# Changing a nanobody's interface with a tyrosine phosphatase domain protein

The target is a tyrosine specific protein phosphatases domain-containing protein from Hyphomicrobiales.

Target sequence: MATQFNFPRPSMSLVVDDLPPFGVKLYVGDANAASDREMLESNDIAIVVNCAVNLDIDYAAGVGASEIASPHGPVRNYKLGLIDDAGNPDTMLLAGYYLLDGALHQQLPDRYTYPHRRRGNVLLHCRGGRSRSVILAALYIHIQLPDRFPTLDSAIGHLRVTRELHPDEWMETPKPMLIEAARYAAAWIQRIESDKHPAPQAVSSSR

Starting nanobody, numbered sequentially along the chain: QVQLQESGGGLVQAGGSLRLSCAASGNTSSIQFMGWYRQAPGKEREFVAAIFSTGKIFYADSVKGRFTISRDNAKNTVYLQMNSLKPEDTAVYYCASDDLSYWGQGTQVTVSS

This is the structural model for those sequences.
């Protein structure tokens, strides 16, 4: 059973502290971190990506005095909604990569119907912060920071370390089918980005 | 590429002690964890102990309280101090690194009664 391991871990972990291109921090956490308004505020979280299909958190329900003046919650909230098991279409992590990248890059209009525009830091979360959010983070940092994380496996290793995942739970953190989905996504992302930025013509070697 | 070299194995009486070493070389600046696994004849390789780059330490339940893992960052070397050894600890002990992508050749530990 995927949840039978009960190892202690932090509710939220700093994954990278200088995420390109804007130098924001990337965090991964569990449902407790994502529900903790003080933790989100003290870490300047402005973007939340909920990676769990089976978890909803209502930030617009309001907390604190500033909620009276705003039609939006304190964070931009995006939902990827993964299953922590088989059953996700093969392209969901590919979509998740570009959802996160879009959230980092989009520039919101200066109108009262749009939420605040501060850049802020990013939290990726699921229920346990050990599988779905971990694999999305690993995929993202592998692609965006290839000098530090030249393989998806090296990025997963970094997430296991920063989330303090016990080696005995690694067969479930992240789940193997999610890792395979991320490999598929990484291959497609590399093709998509290559097509946007074709290499100059030169003497080539076979792949 | 990271290369891992174990040392310190041998024959010891039950109740005795051994200290294993694992020296890492090559591209060591990217090492995220180092750990020990062991494999007894006819059994699957099993986790023993690990130390993460953050300093977080984990032990298998079967060795907790008897084994101690430590690290010398200046030498890129991890140690496994094995006390109160039992015949059940007899195995080849392997050093592993970075998401189990790198393995040493193994060092034999034999505990006789």
């Amino acid at each position: 059973m995927a949840t039978q391991f009960n190892f202690p871990r932090p509710s939220m972990s700093l994954v990278v502290d200088d995420l390109p291109p804007f130098g924001v921090k990337l965090y991964v956490g569990d449902a407790n971190a994502a529900s903790d308004r003080e933790m989100l505020e003290s870490n300047d979280i402005a973007i939340v990506v909920n990676c769990a299909v089976n978890l909803d958190i209502d930030y617009a329900a309001g907390v604190g005095a500033s909620e009276i003046a705003s039609p939006h919650g304190p964070v931009r909230n995006y939902k990827l909604g993964l299953i922590d098991d088989a059953g996700n279409p093969d392209t969901m992590l590919l979509a998740g990569y570009y959802l996160l990248d879009g959230a980092l890059h989009q520039q919101l209009p200066d109108r009262y119907t749009y939420p605040h525009r501060r850049r802020g830091n990013v939290l990726l979360h699921c229920r346990g912060g050990r599988s779905r959010s971990v694999i999305l983070a690993a995929l993202y940092i592998h692609i965006q920071l290839p000098d530090r994380f030249p393989t998806l496996d090296s990025a997963i290793g970094h997430l296991r370390v920063t989330r303090e995942l016990h080696p005995d739970e690694w067969m479930e953190t992240p789940k193997p089918m999610l890792i395979e989905a991320a490999r598929y996504a990484a291959a497609w992302i590399q093709r998509i980005e290559s097509d946007k930025h074709p290499a100059p013509q030169a003497v080539s070697s076979s792949r | 590429q990271v290369q891992l070299q174990e040392s310190g194995g041998g024959l010891v009486q039950a109740g005795g002690s051994l200290r294993l070493s694992c020296a890492a070389s090559g591209n060591t600046s990217s090492i995220q964890f180092m750990g020990w696994y062991r494999q007894a004849p006819g059994k699957e390789r099993e986790f023993v102990a690990a130390i993460f780059s953050t300093g977080k330490i984990f032990y298998a339940d079967s060795v907790k309280g008897r084994f101690t893992i430590s690290r010398d960052n200046a030498k890129n070397t991890v140690y496994l101090q094995m006390n109160s050894l039992k015949p059940e600890d007899t195995a080849v002990y392997y050093c592993a690194s970075d998401d189990l992508s790198y393995w040493g050749q193994g060092t034999q530990v034999t505990v006789s009664s």

All structures and binding outcomes here are computational estimates, and none has been measured.

## Round 1

The starting nanobody, the first template, receives p.Phe33Ala/p.Phe52Leu/p.Asp99Ser. In CDR1, Phe33 rests against target Trp170; in CDR2, Phe52 covers target Val161, Glu164, Pro167 and Trp170. Asp99 in CDR3 forms a salt bridge with target Arg160 but lies near the like-charged Asp153.

The variant is predicted to bind better and becomes the template. Ala33 still meets Trp170, Leu52 retains only Val161, and Ser99 contacts Asp153 while making a backbone hydrogen bond with Arg160. Binder Tyr37 gains a hydrogen bond to the target's Pro167 backbone. Less repulsion and a closer fit may both contribute.

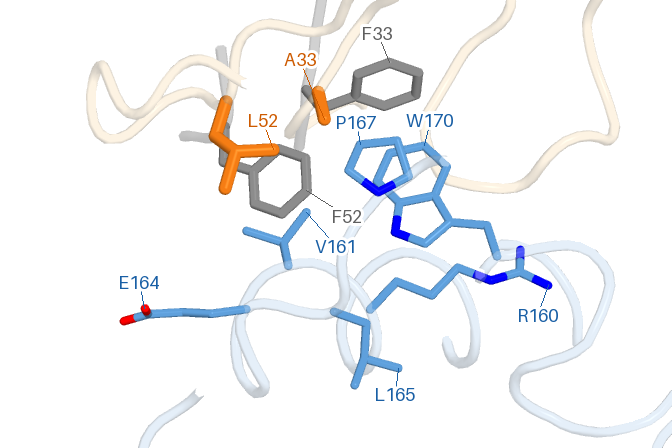
p.Phe52Leu and p.Phe33Ala near target Val161, Pro167 and Trp170, with old side chains gray, new ones orange and target residues blue. Each close-up shows one of several predicted models, with close polar atoms joined by dashes; only those that persist from model to model count as bonds in the text.

## Round 2

Next comes p.Ala50Pro/p.Leu52Arg/p.Ser97Gln. In CDR2, Ala50 contacts target Pro167 and Leu52 target Val161; Ser97 in CDR3 grazes target Trp170.

Predicted affinity falls sharply, so the template stays. The variant cannot be placed reliably. Proline may distort the strand, and arginine may be poorly suited to nonpolar Val161.

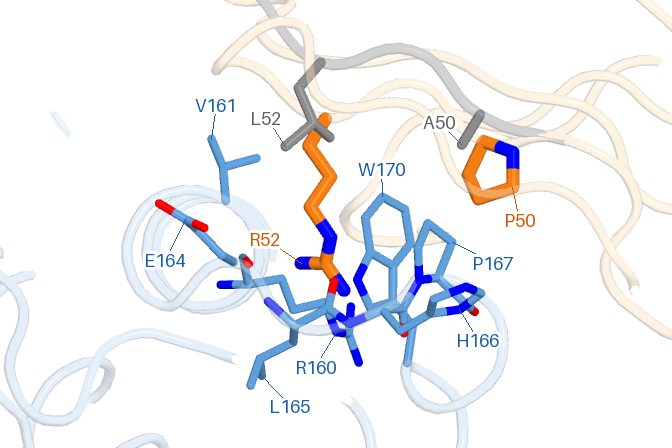
p.Leu52Arg and p.Ala50Pro, overlaid on the template's pose, near target Val161 and Pro167.

## Round 3

The changes are p.Phe58Tyr/p.Asp98Gly. Phe58 in CDR2 lies against target His166 and Pro167. Asp98 in CDR3 contacts target Gly157, Val161 and Trp170 and makes a backbone hydrogen bond with Arg160.

A large predicted loss rules out the pair, and no dependable complex emerges. Glycine removes a well-surrounded side chain and could loosen CDR3, although its effect is not isolated.

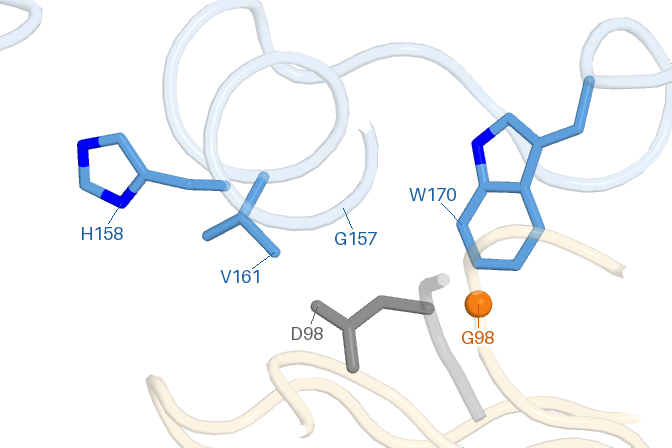
p.Asp98Gly beside target Gly157, Val161 and Trp170.

## Round 4

In p.Thr54Ser/p.Ser101Ala, Thr54 of CDR2 has no persistent target contact, while Ser101 of CDR3 hydrogen-bonds to target Asp153.

The modelled interaction gets stronger, and both changes enter the template. Ser54 stays clear of the target, and Ala101 sits against Asp153 without the hydrogen bond. That bond appears dispensable, but the contacts do not explain the gain.

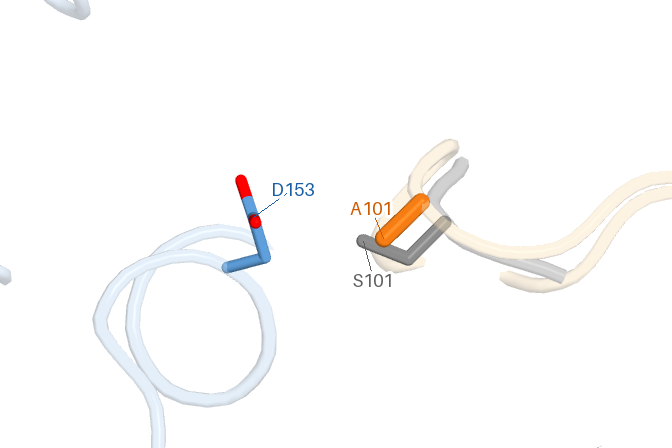
p.Ser101Ala beside target Asp153.

## Round 5

This round tests p.Leu52Phe/p.Asp98Gly/p.Ser99Asn. Leu52 now only brushes target Val161. Asp98 lies against target Gly157, Val161 and Trp170, Ser99 against Asp153, and both make backbone hydrogen bonds with Arg160.

The variant is predicted to bind much worse and is dropped. Its position on the target is uncertain. Suspicion again falls on Gly98, though Asn99 might also crowd the target helix.

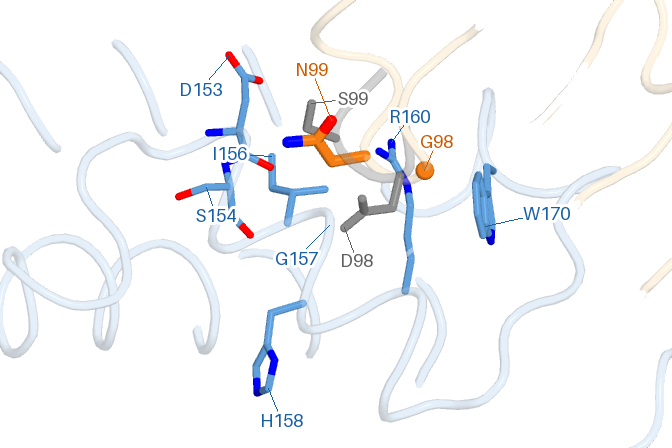
p.Asp98Gly and p.Ser99Asn, overlaid on the template's pose, near target Asp153, Gly157 and Arg160.

## Round 6

With p.Ala50Leu/p.Ser99Tyr, two small residues are enlarged: Ala50, against target Pro167, and Ser99, beside target Asp153 and Arg160.

The result is a steep predicted loss, leaving the template unchanged. No trustworthy binding arrangement is found, perhaps because one or both sites lack room for the added bulk.

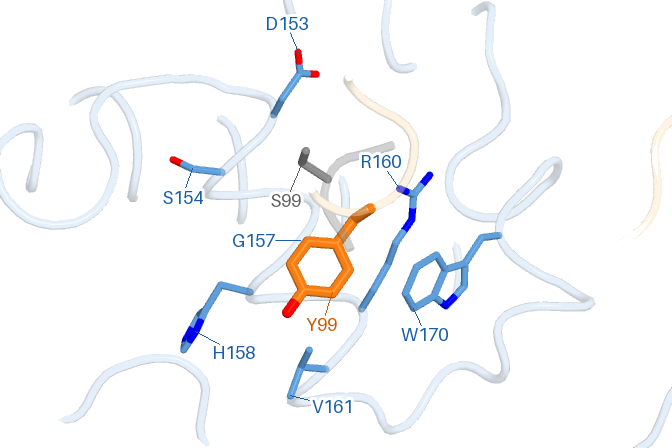
p.Ser99Tyr near target Asp153, Gly157 and Arg160.

## Round 7

The template receives p.Gln32Glu/p.Ser53Leu/p.Phe58Tyr. Gln32 in CDR1 hydrogen-bonds to target His158 and contacts Val161. Ser53 in CDR2 has no lasting partner, and Phe58 rests on target His166 and Pro167.

Predicted affinity rises, and all three are carried forward. Glu32 keeps its contacts and also lies against His158, whose ring may favor a carboxylate partner. Leu53 remains free, and Tyr58 preserves the phenylalanine's contacts. Credit cannot be assigned, but tyrosine's tolerance here points to Gly98 as the problem in round 3.

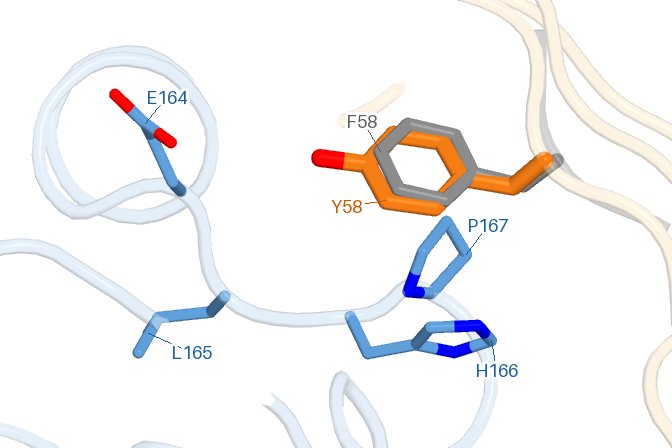
p.Phe58Tyr beside target His166 and Pro167.

## Round 8

The next set is p.Ser30Tyr/p.Tyr58Trp/p.Asp98Ser. Ser30 in CDR1 skims target Ser154, Tyr58 covers target His166 and Pro167, and Asp98 meets target Gly157, Arg160, Val161 and Trp170.

This variant is predicted to bind worse and is set aside. Tyr30 reaches target Arg148 and Pro150 and hydrogen-bonds to the Asp147 backbone. Trp58 keeps the same partners, but Ser98 loses Val161. The shorter side chain, or the larger ring at 58, may outweigh the added contacts.

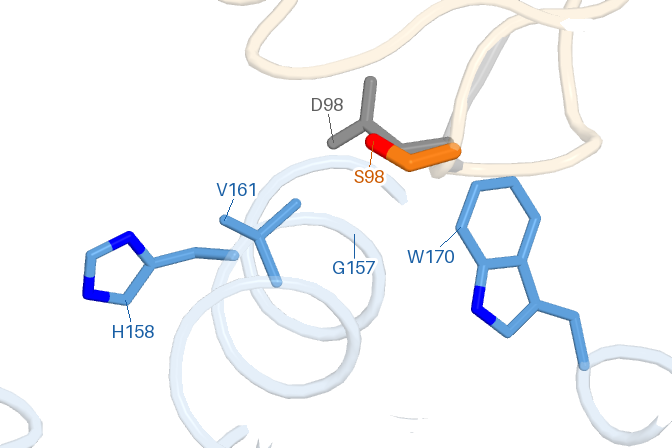
p.Asp98Ser near target Gly157, Val161 and Trp170.

## Round 9

In p.Tyr59Trp/p.Ser99Pro, Tyr59 of CDR2 has only glancing contact with target His166, whereas Ser99 adjoins target Asp153 and makes a backbone hydrogen bond with Arg160.

The modelled interaction gets far weaker, and the template is retained. The complex is poorly defined. Proline lacks an amide hydrogen and restricts the backbone, so it plausibly disrupts this part of CDR3.

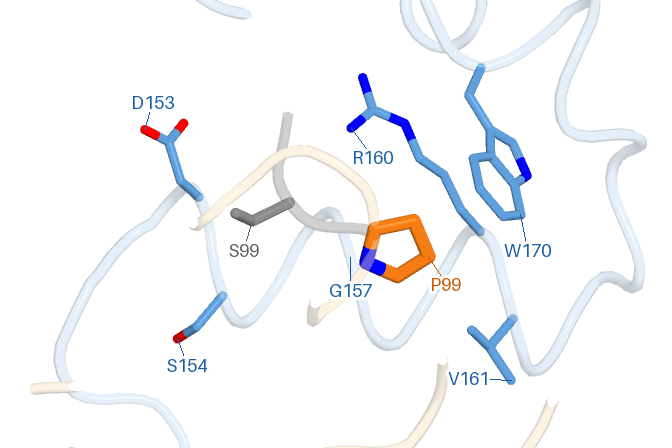
p.Ser99Pro near target Asp153 and Arg160.

## Round 10

Three aromatic residues arrive with p.Ser30Tyr/p.Leu52Phe/p.Tyr59Phe. Ser30 and Tyr59 lightly touch target Ser154 and His166, respectively, and Leu52 contacts target Val161.

Predicted affinity is about the same, so the template stands. Tyr30 meets target Arg148 and Pro150, Phe52 adds Trp170, and Phe59 remains marginal. Extra contacts evidently need not help. The tolerance of Tyr30 and Phe52 also suggests that other changes drove the losses in rounds 8 and 5.

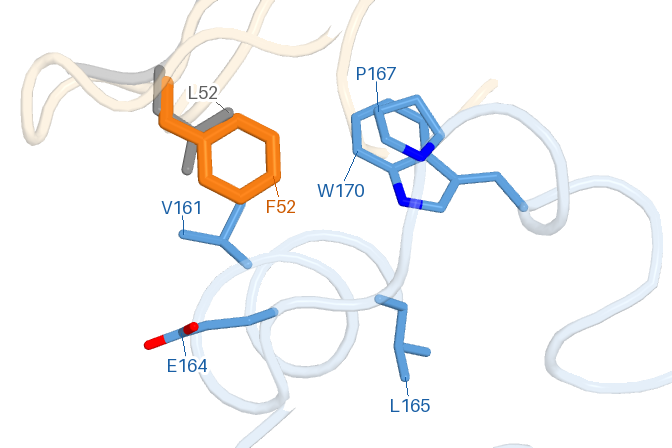
p.Leu52Phe near target Val161 and Trp170.

## Round 11

Here the changes are p.Leu53Ser/p.Asp98Gln/p.Ser99Ala. Leu53 has no regular partner. Asp98 contacts target Gly157, Val161 and Trp170, Ser99 contacts Asp153, and both have backbone hydrogen bonds with Arg160.

Predicted binding holds roughly level, and the variant is not adopted. Ser53 stays free, while Gln98 and Ala99 reproduce the old contacts, suggesting that neither the charge at 98 nor the hydroxyl at 99 is essential. Elsewhere, binder Leu52 leaves target Val161, and binder Lys56 loses its salt bridge with target Glu164.

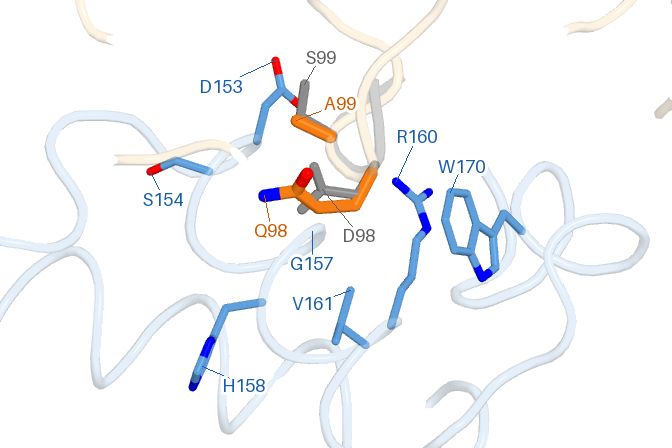
p.Asp98Gln and p.Ser99Ala near target Asp153, Gly157, Arg160 and Trp170.

## Round 12

The set p.Ser30Gly/p.Glu32Asn/p.Asp98Gly shortens three residues. Ser30 grazes target Ser154, Glu32 engages target His158 and Val161, and Asp98 lies among target Gly157, Arg160, Val161 and Trp170.

A large predicted loss follows, and the template is kept. Gly30 remains peripheral, Asn32 shifts to the target's Gly157 backbone, and Gly98 keeps only the backbone hydrogen bond with Arg160. The binder's Lys56 salt bridge also disappears. Lost coverage of the helix around Val161 is a likely cause.

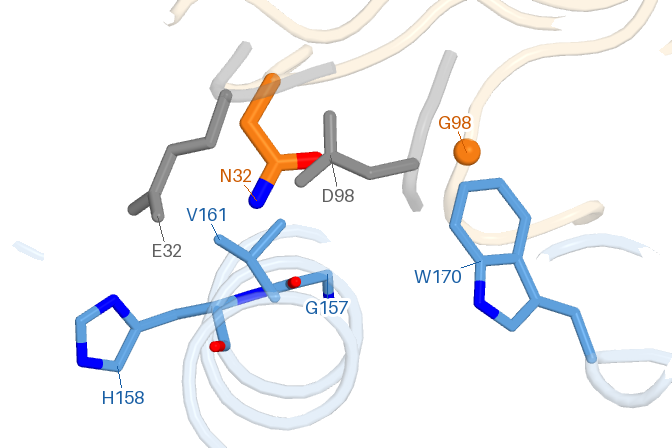
p.Asp98Gly and p.Glu32Asn near target Gly157, His158 and Val161.

## Round 13

Charges enter CDR3 through p.Leu100Glu/p.Ala101Arg. Leu100 nestles against target Arg160, Trp170 and Met171, and Ala101 against target Asp153.

Predicted affinity drops steeply, and both are discarded. Although each new residue could in principle find an opposite charge, no convincing complex forms in the model. Replacing leucine with a carboxylate beside nonpolar Trp170 and Met171 is probably costly.

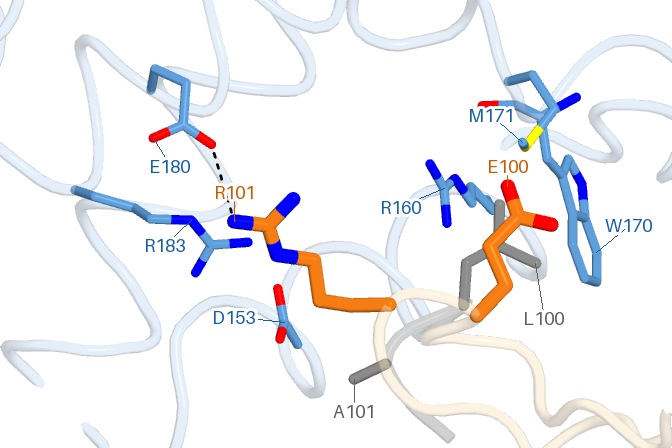
p.Leu100Glu and p.Ala101Arg near target Asp153, Arg160, Trp170 and Met171.

## Round 14

The template next takes p.Leu52Gly/p.Tyr58Leu/p.Ser99Arg. Leu52 contacts target Val161, Tyr58 covers target His166 and Pro167, and Ser99 adjoins target Asp153 and Arg160.

The variant is predicted to bind far worse and goes no further. Its placement is unresolved. CDR2 gives up nonpolar surface, and Arg99 may be too large or repelled by target Arg160.

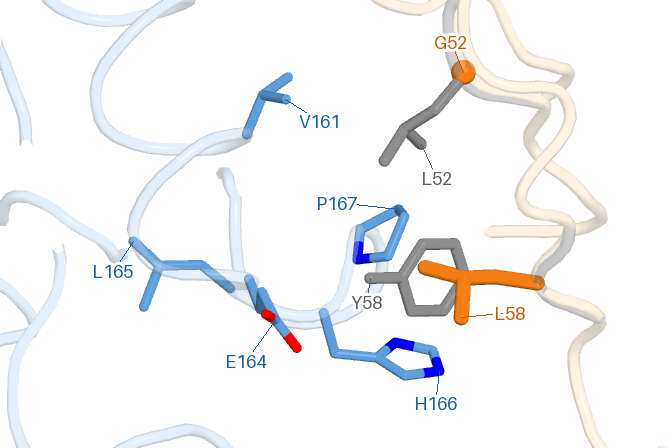
p.Tyr58Leu and p.Leu52Gly, overlaid on the template's pose, near target Val161, His166 and Pro167.

## Round 15

In p.Glu32Ile/p.Tyr58Asn/p.Asp98Gln, Glu32 starts out hydrogen-bonded to target His158 and against Val161. Tyr58 rests on target His166 and Pro167, and Asp98 meets target Gly157, Arg160, Val161 and Trp170.

The modelled interaction becomes much weaker, so the template remains. The nanobody shifts: Ile32 retains only Val161, Gln98 loses the Arg160 hydrogen bond, and Asn58 keeps its partners without a ring. Since Gln98 was tolerated in round 11, the other changes are likelier causes.

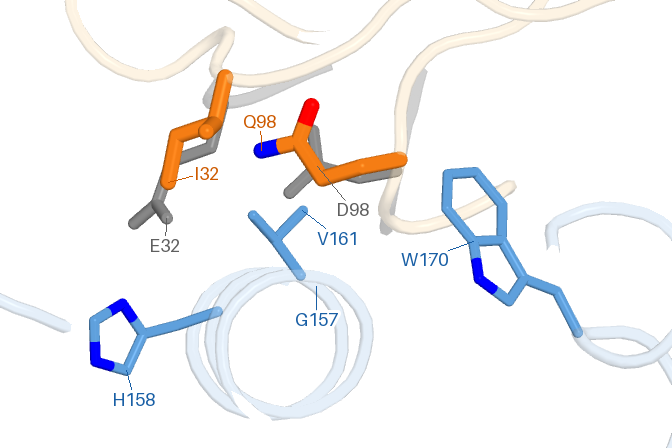
p.Asp98Gln and p.Glu32Ile near target His158, Val161 and Trp170.

## Round 16

The pair p.Tyr58His/p.Ser99Thr alters Tyr58, against target His166 and Pro167, and Ser99, beside target Asp153 and Arg160.

The predicted loss is large, and neither change is kept. His58 retains only Pro167. Thr99 hydrogen-bonds to Arg160 and reaches target Trp170 but leaves Asp153, and the binder's Lys56 salt bridge is lost. The smaller ring may cover too little, or threonine's branch may displace CDR3.

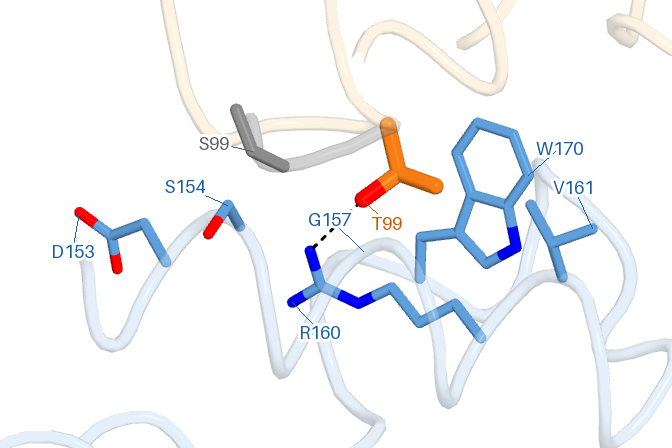
p.Ser99Thr near target Asp153, Arg160 and Trp170.

## Round 17

With p.Ala33Leu/p.Ala50Ser, two alanines are replaced. Ala33 just reaches target Val161 and Trp170, and Ala50 contacts target Pro167.

Predicted affinity falls a long way, leaving the template in place. The model gives no reliable arrangement. Serine puts a hydroxyl against nonpolar proline, and leucine may fit poorly, although the starting design accommodated phenylalanine at 33.

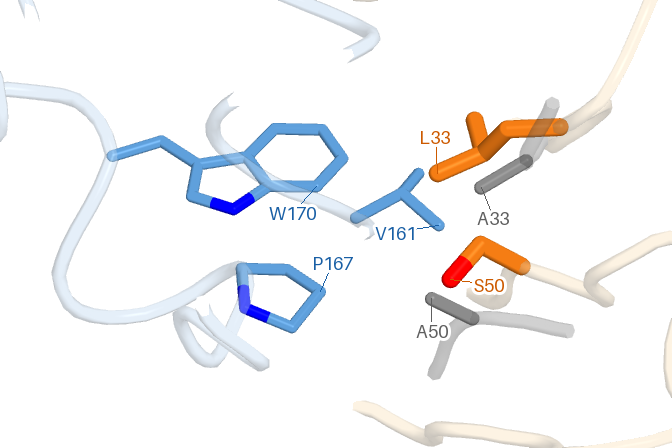
p.Ala33Leu and p.Ala50Ser near target Val161, Pro167 and Trp170.

## What the predictions favor for this target

The best design is the template from round 7, carrying p.Gln32Glu/p.Phe33Ala/p.Phe52Leu/p.Ser53Leu/p.Thr54Ser/p.Phe58Tyr/p.Asp99Ser/p.Ser101Ala. It is predicted to bind far better than the start, with a confidently modelled interface.

Final sequence: QVQLQESGGGLVQAGGSLRLSCAASGNTSSIEAMGWYRQAPGKEREFVAAILLSGKIYYADSVKGRFTISRDNAKNTVYLQMNSLKPEDTAVYYCASDSLAYWGQGTQVTVSS

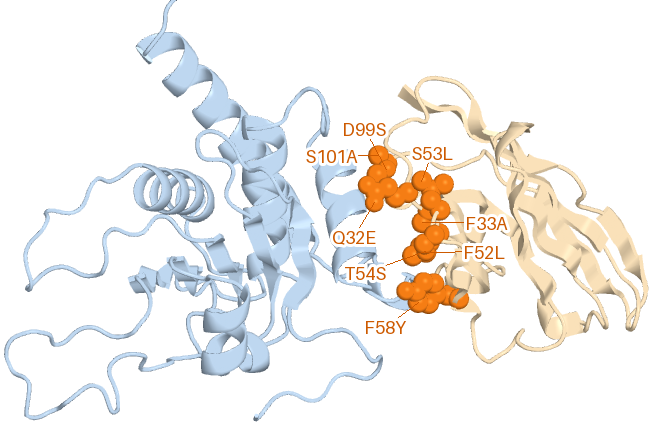
The final complex, with the target pale blue, the binder pale orange and side chains that differ from the start as orange spheres.

Because every round combines changes, individual preferences are inferences. Along the target helix from Asp153 to Val161, the predictions favor binder Glu32 hydrogen-bonded to His158, and Asp or Gln at 98 reaching Val161 and Trp170. Small residues suit binder positions 99 (Ser or Ala) and 101 (Ala), with the backbone hydrogen bonds between 98 and 99 and target Arg160 preserved.

Target Pro167, Trp170 and Met171 appear to want nonpolar cover. The binder supplies Ala50, Leu100 and Tyr or Phe at 58, supported by framework Tyr37, Arg45, Phe47 and Trp103. Binder position 52 accepts Leu or Phe against target Val161, and Lys56 pairs with target Glu164, though that salt bridge can be lost without a predicted penalty.

The predictions discourage binder variants with glycine at 98, proline or anything larger than serine at 99, charges at 100 and 101, replacements for Ala50, or the loss of a six-membered ring at 58. They favor a close fit on this central surface over added contacts at its edge.